# Fitting a minibinder to a ridged patchwork of charge and grease on an IrrE-like domain

How do you cover a greasy surface that has charges scattered around its edges? This site on an IrrE N-terminal-like domain-containing protein from Liquorilactobacillus mixes hydrophobic strands with polar loops and helices, so a binder must bury the nonpolar side chains without stranding the charged ones.

The target, possibly one domain of the full protein: MESLVLNSLLKTAAALGIKVIWTKELAAETPAIIALKQRCIIMNLNWHRRNELIFQLAHEIAHLLFKNIGDEVLYECSYAQRALIEANANSGAIKLLLPFYCEQKEREDANAGEFISIFAIPAHLNEEVFSQMKAYYHL

The starting 63-residue minibinder: MSEELKEQLRRLPEKVENMSDEEIKEELEKIVNILVNNPGIDEEEEGEELIDILIEVIEKANQ

Computed backbone of the complex, before any changes:
């Protein structure tokens, strides 16, 4: 599942004109880096938790999918507006990943905790996952 | 950021071929720390240049 998801995310990035660069030259504590104007994502092969890389990639792709990030000059916004940008990217990452888990599962067999565990989704996003999973099954 | 540091970083892509992996990591960490400690800098010419340098150094190290 994980290699198929990674390959699909990379194809999505390529279709959007997003360049994904993998490196071992960053510290183990350095998360993925988004270069919005260059339309480039830098992924850290030294990241200390390998199973988190898929969600990091989905999160950065989501930043570039929401075009209002580029032209709206949100970097000089209030802290609340910056938090909204990150919340939107997290929501978009879940939306990108959810079909890979739910596509071959009936509603009765789908479990939000299992999805979170598979993709190492941050725990504070539990309600967002639950909400999107309900929406996926039209509940 | 000082003009000396800016010139040092601008020269960095030229030096990558002669640097050890550990030296490259140290220099990239300087750039990462500047970006992290100055939120919003990536909207400015200085931040855009730092990101371009970061990308160029990484790509040369990958060759």
């Amino acid at each position: 599942m994980e290699s198929l998801v990674l390959n699909s995310l990379l194809k999505t990035a390529a279709a959007l004109g997003i360049k994904v660069i993998w490196t071992k030259e960053l510290a183990a504590e350095t998360p993925a880096i988004i270069a919005l104007k260059q339309r480039c994502i830098i992924m850290n092969l030294n990241w200390h938790r390998r199973n988190e890389l898929i969600f990091q990639l989905a999160h950065e792709i989501a930043h570039l999918l929401f075009k209002n990030i580029g032209d709206e000059v949100l970097y000089e916004c209030s802290y609340a507006q910056r938090a909204l940008i990150e919340a939107n990217a997290n929501s978009g990452a879940i939306k990108l990943l959810l079909p890979f888990y739910c596509e071959q599962k009936e509603r009765e067999d789908a479990n939000a905790g299992e999805f979170i565990s598979i993709f190492a989704i941050p725990a504070h996003l539990n309600e967002e996952v639950f909400s999107q999973m309900k929406a996926y099954y039209h509940l | 950021m000082s003009e000396e540091l800016k010139e040092q970083l601008r020269r960095l892509p030229e030096k990558v071929e002669n640097m050890s992996d550990e030296e490259i990591k140290e220099e990239l960490e300087k750039i990462v720390n500047i970006l992290v400690n100055n939120p919003g800098i990536d909207e400015e010419e200085e931040g855009e240049e730092l990101i371009d340098i970061l990308i160029e150094v990484i790509e040369k190290a990958n060759q």

All structures and binding effects here are computed estimates, untested by experiment. Each candidate makes one or two replacements in the binder and is compared with the baseline, the best design so far.

## The binder's connecting loop and its neighbours

Q: How would D42F change the binder's engagement with the target?

A: It weakens predicted engagement. The binder's loop residue Asp42 has no steady partner, whereas Phe42 rests against the target's Tyr75. The new contact doesn't explain the loss, though a large, rigid ring may be awkward here.

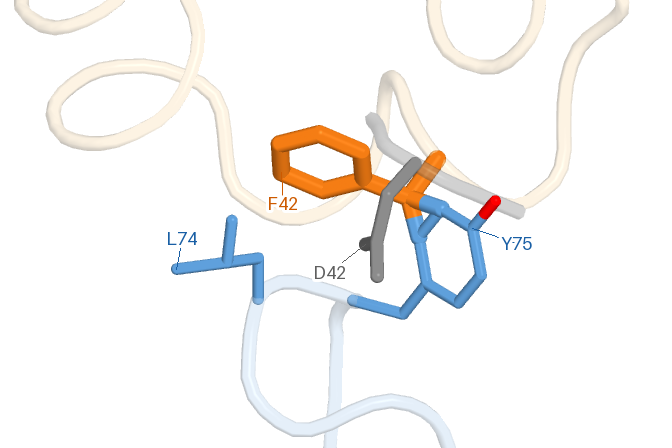
D42F near the target's Leu74 and Tyr75, with the old side chain gray, the new one orange and target residues blue. Only one of the repeated predictions is pictured each time, with dashes for its possible hydrogen bonds; some don't hold up in repeat predictions, and the text doesn't count them.

Q: What is the effect of K25D/E43K on binding?

A: Very unfavourable: the model finds no reliable binding pose. Lysine at binder position 43 could relieve repulsion from the target's Glu76. But Lys25, in the binder's helix 2, lies against the target's Glu25, and aspartate there plausibly creates a fresh charge conflict. Neither replacement is tested alone.

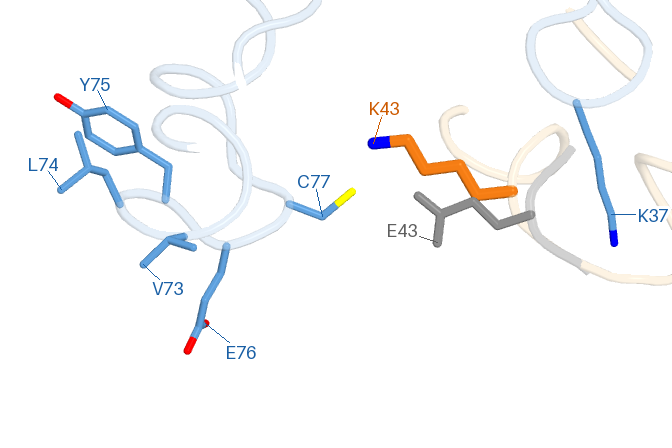
E43K near the target's Lys37, Tyr75 and Glu76.

Q: Does E43V/I55L make the binder bind better?

A: No, predicted binding is far worse. Binder Val43 sheds the unwelcome charge but only grazes the target's Lys37. In helix 3, Leu55 keeps target Gln38 and trades Cys40 for target Ile42. Binder Glu59 loses its salt bridge to target Lys19 and its contact with Ile21, suggesting a shifted helix.

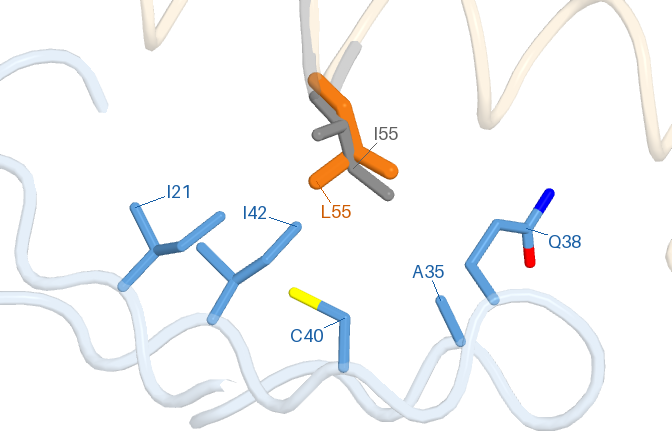
I55L among the target's Ile21, Gln38, Cys40 and Ile42.

Q: In the model, does K25T/E43L tighten or loosen the complex?

A: Neither, to any clear degree. Binder Thr25 hydrogen-bonds to the backbone of target Glu25 and touches Leu26. Binder Leu43 replaces charge repulsion with packing against target Glu72 and Glu76, plus a backbone hydrogen bond to Lys37. These attractive contacts don't add up to a gain.

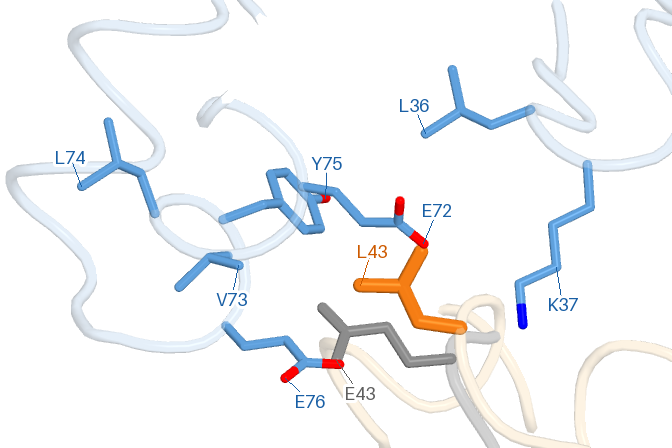
E43L near the target's Lys37, Glu72 and Glu76.

Q: How does D42I change binding?

A: It boosts predicted binding and becomes the baseline. Binder Ile42 packs against the target's Tyr75, where aspartate had no lasting contact. Phenylalanine reached that ring too, so isoleucine's compact, branched shape may be what counts. Elsewhere, binder Glu29 gains hydrogen bonds to target Thr30 and the Ala27 backbone.

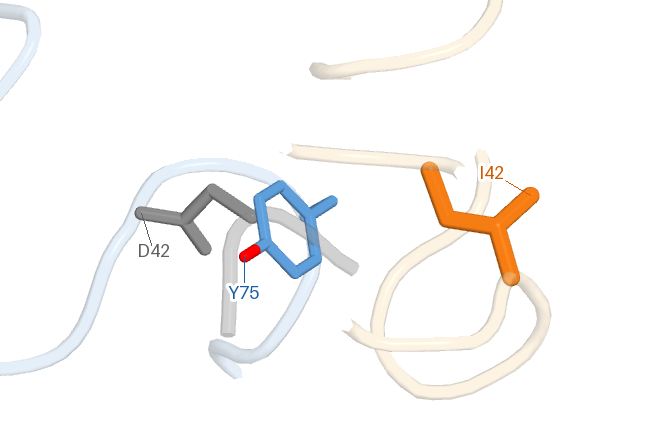
D42I beside the target's Tyr75, with the old binder laid onto the new pose.

## The helices against the target's strands and Glu25 loop

Q: How would E44V/I58A change engagement?

A: It sharply weakens predicted engagement, leaving no dependable pose. Both positions lie in binder helix 3. Glu44 forms a salt bridge with target Lys37 and contacts Tyr75, while Ile58 covers target Thr23 and Ile42. Valine cannot pair with a charge and alanine covers much less surface, so either could be responsible.

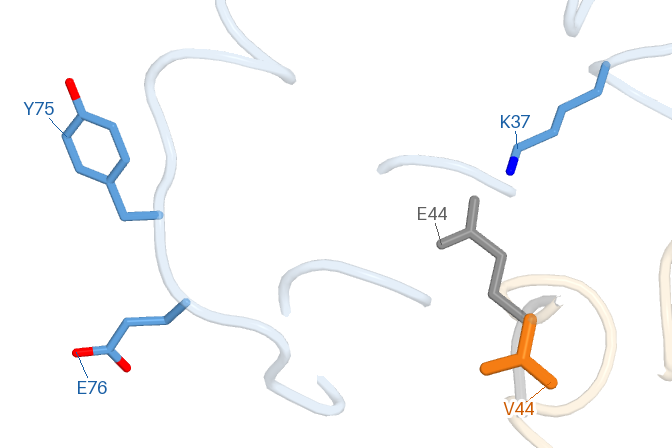
E44V near the target's Lys37, Tyr75 and Glu76.

Q: What is the effect of E29W on binding?

A: Strongly unfavourable: the model cannot settle on a complex. Glu29, in binder helix 2, hydrogen-bonds to target Thr30 and the Ala27 backbone. Tryptophan cannot accept hydrogen bonds as a carboxylate does, and its bulk probably suits this polar loop poorly.

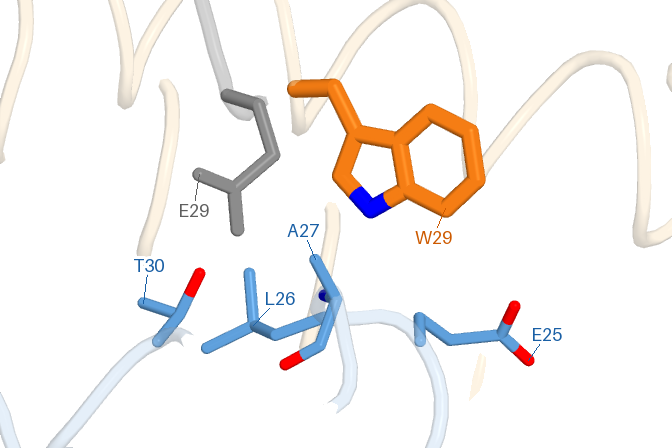
E29W beside the target's Leu26, Ala27 and Thr30.

Q: Does I24Q/A61R make the binder bind better?

A: No, it is predicted to bind worse. In binder helix 2, Ile24 lies against target Glu25, which Gln24 hardly reaches. In helix 3, Arg61 makes fuller contact with that glutamate than alanine did, but forms no salt bridge. Lost hydrophobic packing may outweigh the added positive charge.

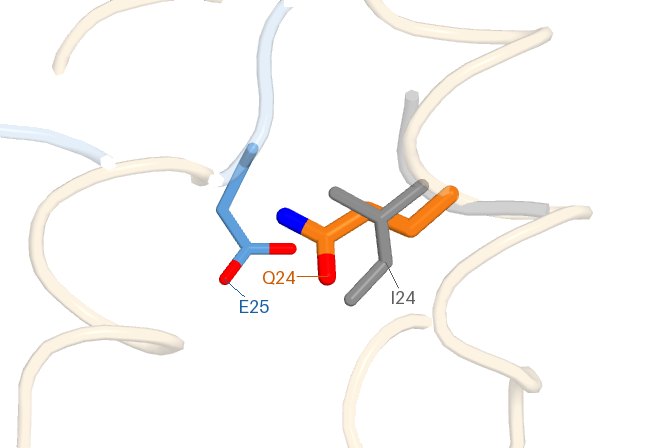
I24Q beside the target's Glu25.

Q: In the model, does E29F/E59F tighten or loosen the complex?

A: It loosens it greatly, and no convincing pose emerges. Phenylalanine can supply neither binder Glu29's hydrogen bonds to the target loop nor binder Glu59's salt bridge to target Lys19. The result fits a dislike of rings at position 29, though either replacement could contribute.

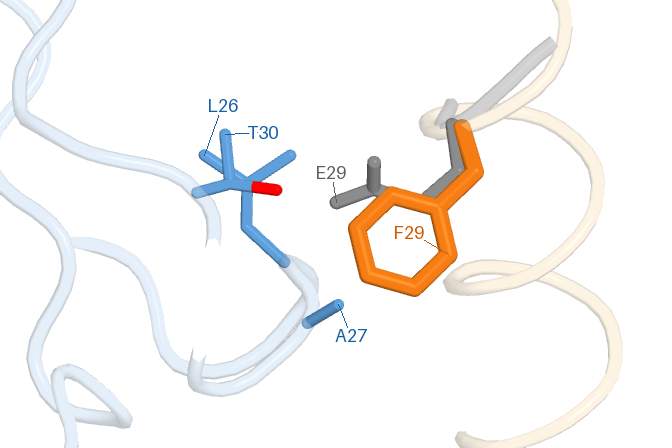
E29F near the target's Ala27 and Thr30, with the variant laid onto the earlier design's pose.

Q: How does L28F change binding?

A: It badly erodes predicted binding. Like leucine, Phe28 in binder helix 2 sits against target Glu25 and Leu26. However, neighbouring binder Glu29 loses both its hydrogen bonds. The larger ring probably nudges the helix out of register with the loop.

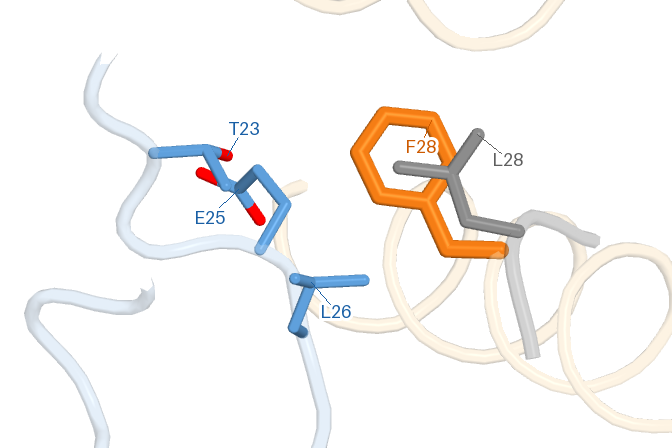
L28F beside the target's Thr23, Glu25 and Leu26.

Q: How would D21E/N37Y change engagement?

A: Predicted engagement stays about the same. At one end of binder helix 2, Glu21 preserves aspartate's charge conflict with target Glu25. At the other, previously idle position 37 now hydrogen-bonds to the backbone of the target's Glu29. The binder's own Glu29 loses its bond to target Thr30, perhaps offsetting that gain.

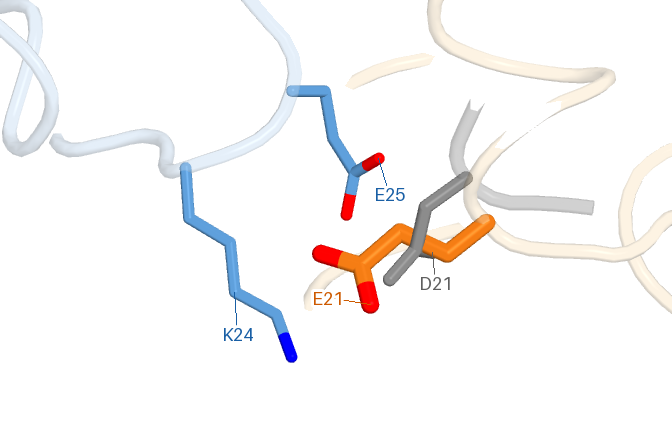
D21E near the target's Lys24 and Glu25.

## Helix 3 and the surface around Tyr75

Q: What is the effect of E48W/L54Y on binding?

A: Very unfavourable, with no trustworthy modelled pose. Binder Glu48 hydrogen-bonds to target Gln38 and Tyr75, and binder Leu54 rests on the target's Ile42. Two large rings in this helix may crowd the interface as well as removing polar bonds, but their effects cannot be separated.

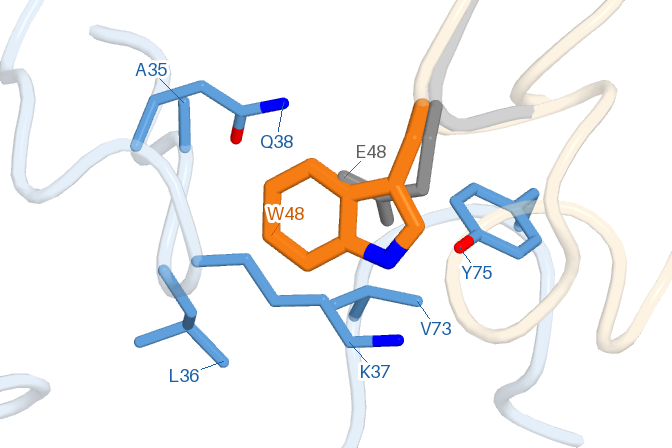
E48W near the target's Lys37, Gln38 and Tyr75, with the variant laid onto the earlier design's pose.

Q: Does D21S/I51Y make the binder bind better?

A: Yes, predicted binding goes up, and both replacements join D42I in the baseline. Binder Ser21 turns repulsion from target Glu25 into a hydrogen bond. In helix 3, Ile51 touched target Gln38, whereas Tyr51 spans Ala35 and Tyr75. Binder Val32 and Leu54 also pick up target Ile33. Both changes make chemical sense, and neither earns the credit alone.

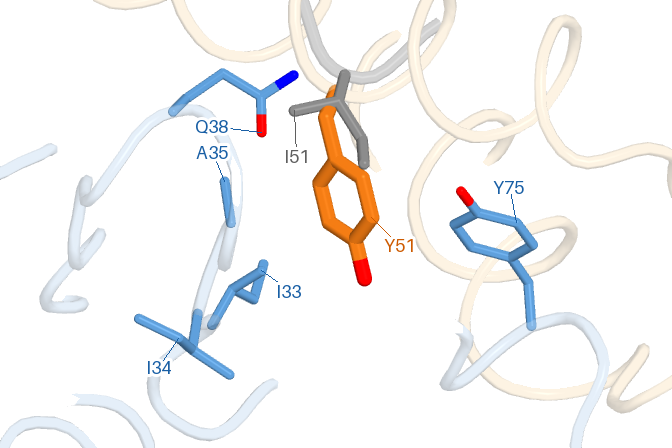
I51Y among the target's Ala35, Gln38 and Tyr75.

Q: In the model, does P39I tighten or loosen the complex?

A: Neither; it is essentially unchanged. The binder's loop residue Pro39 only brushes target Leu74, Tyr75 and Cys77, and Ile39 is similarly distant from Tyr75 and Arg82. Hydrophobicity probably offers little where so little surface is buried.

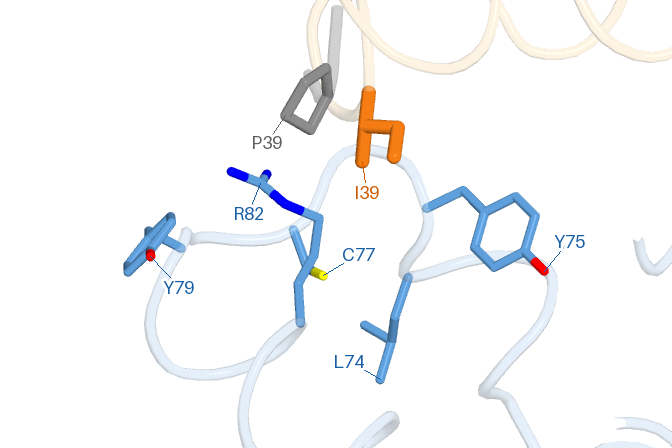
P39I near the target's Leu74, Tyr75, Cys77 and Arg82.

Q: How does I58S/E59W change binding?

A: It severely erodes predicted binding, and the pose becomes uncertain. Binder Ile58 covers target Ile21, Thr23 and Ile42, a largely nonpolar patch ill suited to small, polar serine. Tryptophan at binder position 59 cannot keep the salt bridge to target Lys19. Either loss could matter.

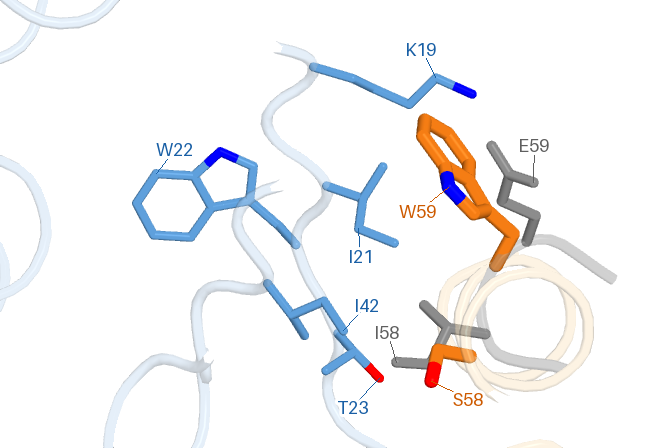
I58S/E59W near the target's Lys19, Ile21, Thr23 and Ile42, with the variant laid onto the earlier design's pose.

Q: How would Y51V/I55V change engagement?

A: It greatly weakens predicted engagement. Binder Val51 touches target Ala35 and Gln38 but no longer reaches Tyr75, and Val55 leaves Gln38 and Cys40 for target Ile21. Binder Gly40 and Glu44 also lose backbone hydrogen bonds to Tyr75. Together, the smaller side chains seem to let the helix slip.

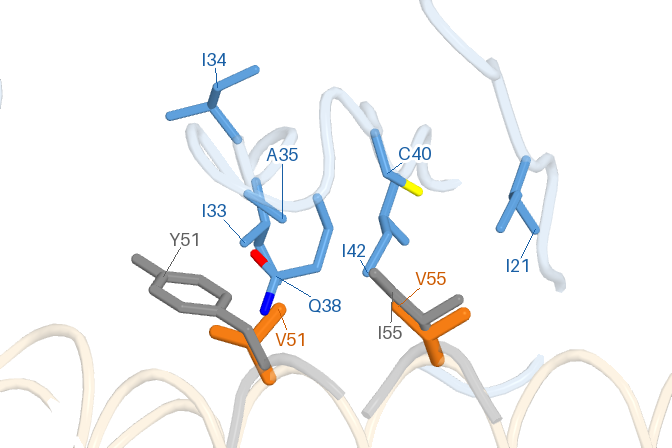
Y51V/I55V near the target's Ile21, Ala35, Gln38 and Cys40.

Q: What is the effect of E48D on binding?

A: Neutral: predicted binding hardly moves. The shorter binder Asp48 gives up glutamate's side-chain hydrogen bonds to target Gln38 and Tyr75, but keeps the backbone bond to Gln38 and forms a salt bridge with Lys37. One set of polar contacts apparently substitutes for another.

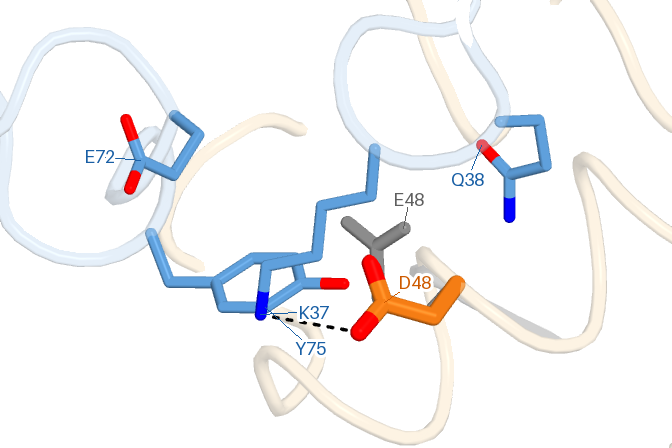
E48D among the target's Lys37, Gln38 and Tyr75.

Q: Does E17P/E44P make the binder bind better?

A: No, predicted binding stays about the same. Binder loop position 17 has no steady target contact before or after. Pro44, at the start of helix 3, abandons glutamate's salt bridge to target Lys37 and its backbone bond to Tyr75. The contacts don't explain why these losses cost so little.

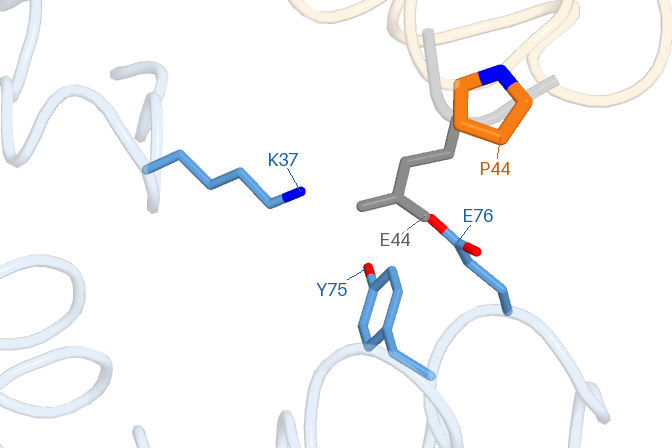
E44P, from the double replacement, near the target's Lys37, Tyr75 and Glu76.

Q: In the model, does E44P alone tighten or loosen the complex?

A: It loosens it considerably. Binder Pro44 merely skims target Val73, the Lys37 salt bridge disappears, and binder Gly40 loses its backbone bond to Tyr75. Those same bonds vanish in the previous candidate, so they cannot be the whole explanation. Binder Pro17 may compensate indirectly, but the contacts don't show how.

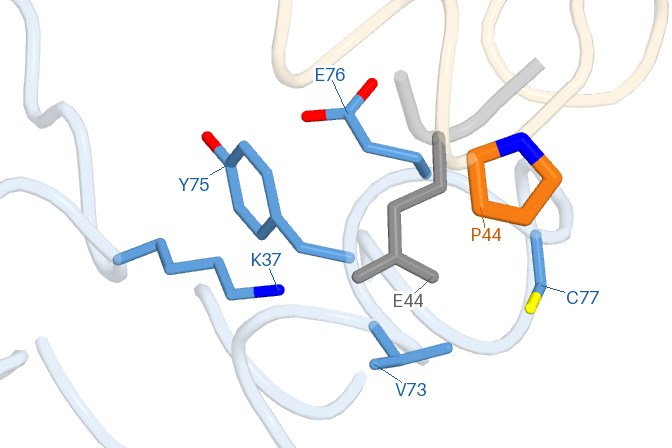
E44P near the target's Lys37, Val73, Tyr75 and Glu76.

## The whole interface

The best design carries D21S/D42I/I51Y. It is predicted to bind far better than the starting design, with a confidently modelled interface.

Its sequence: MSEELKEQLRRLPEKVENMSSEEIKEELEKIVNILVNNPGIIEEEEGEELYDILIEVIEKANQ

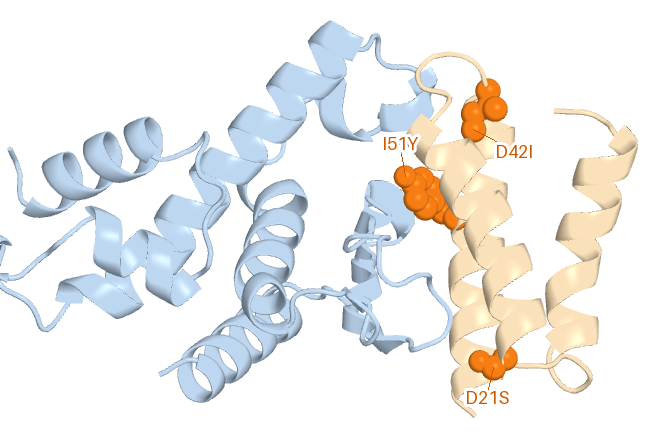
The final complex, with the target pale blue, the binder pale orange and side chains that differ from the start as orange spheres.

Around the target's Tyr75, the predictions favor compact, branched isoleucine at binder position 42 and, alongside Ser21, tyrosine at 51. Binder Gly40 adds backbone hydrogen bonds to target Tyr75 and Cys77. Nearby, acidic side chains suit the target's Lys37 and Gln38: glutamate is the safer choice at binder position 44, while either glutamate or aspartate serves at 48.

Across the target's strands, the models favor keeping binder Leu54, Ile55 and Ile58 as a hydrophobic face, with Glu59 paired to target Lys19, although the evidence comes from double replacements. Along the target's Glu25 loop, they favor a small, neutral hydrogen-bonding residue at binder position 21, aliphatic side chains at 24 and 28, and glutamate at 29.

The predictions argue against aromatic rings at binder positions 28, 29 and 42, and against proline at 44 on its own. More tentatively, they discourage negative charge beside the target's Glu25 and shrinking the hydrophobic face of helix 3.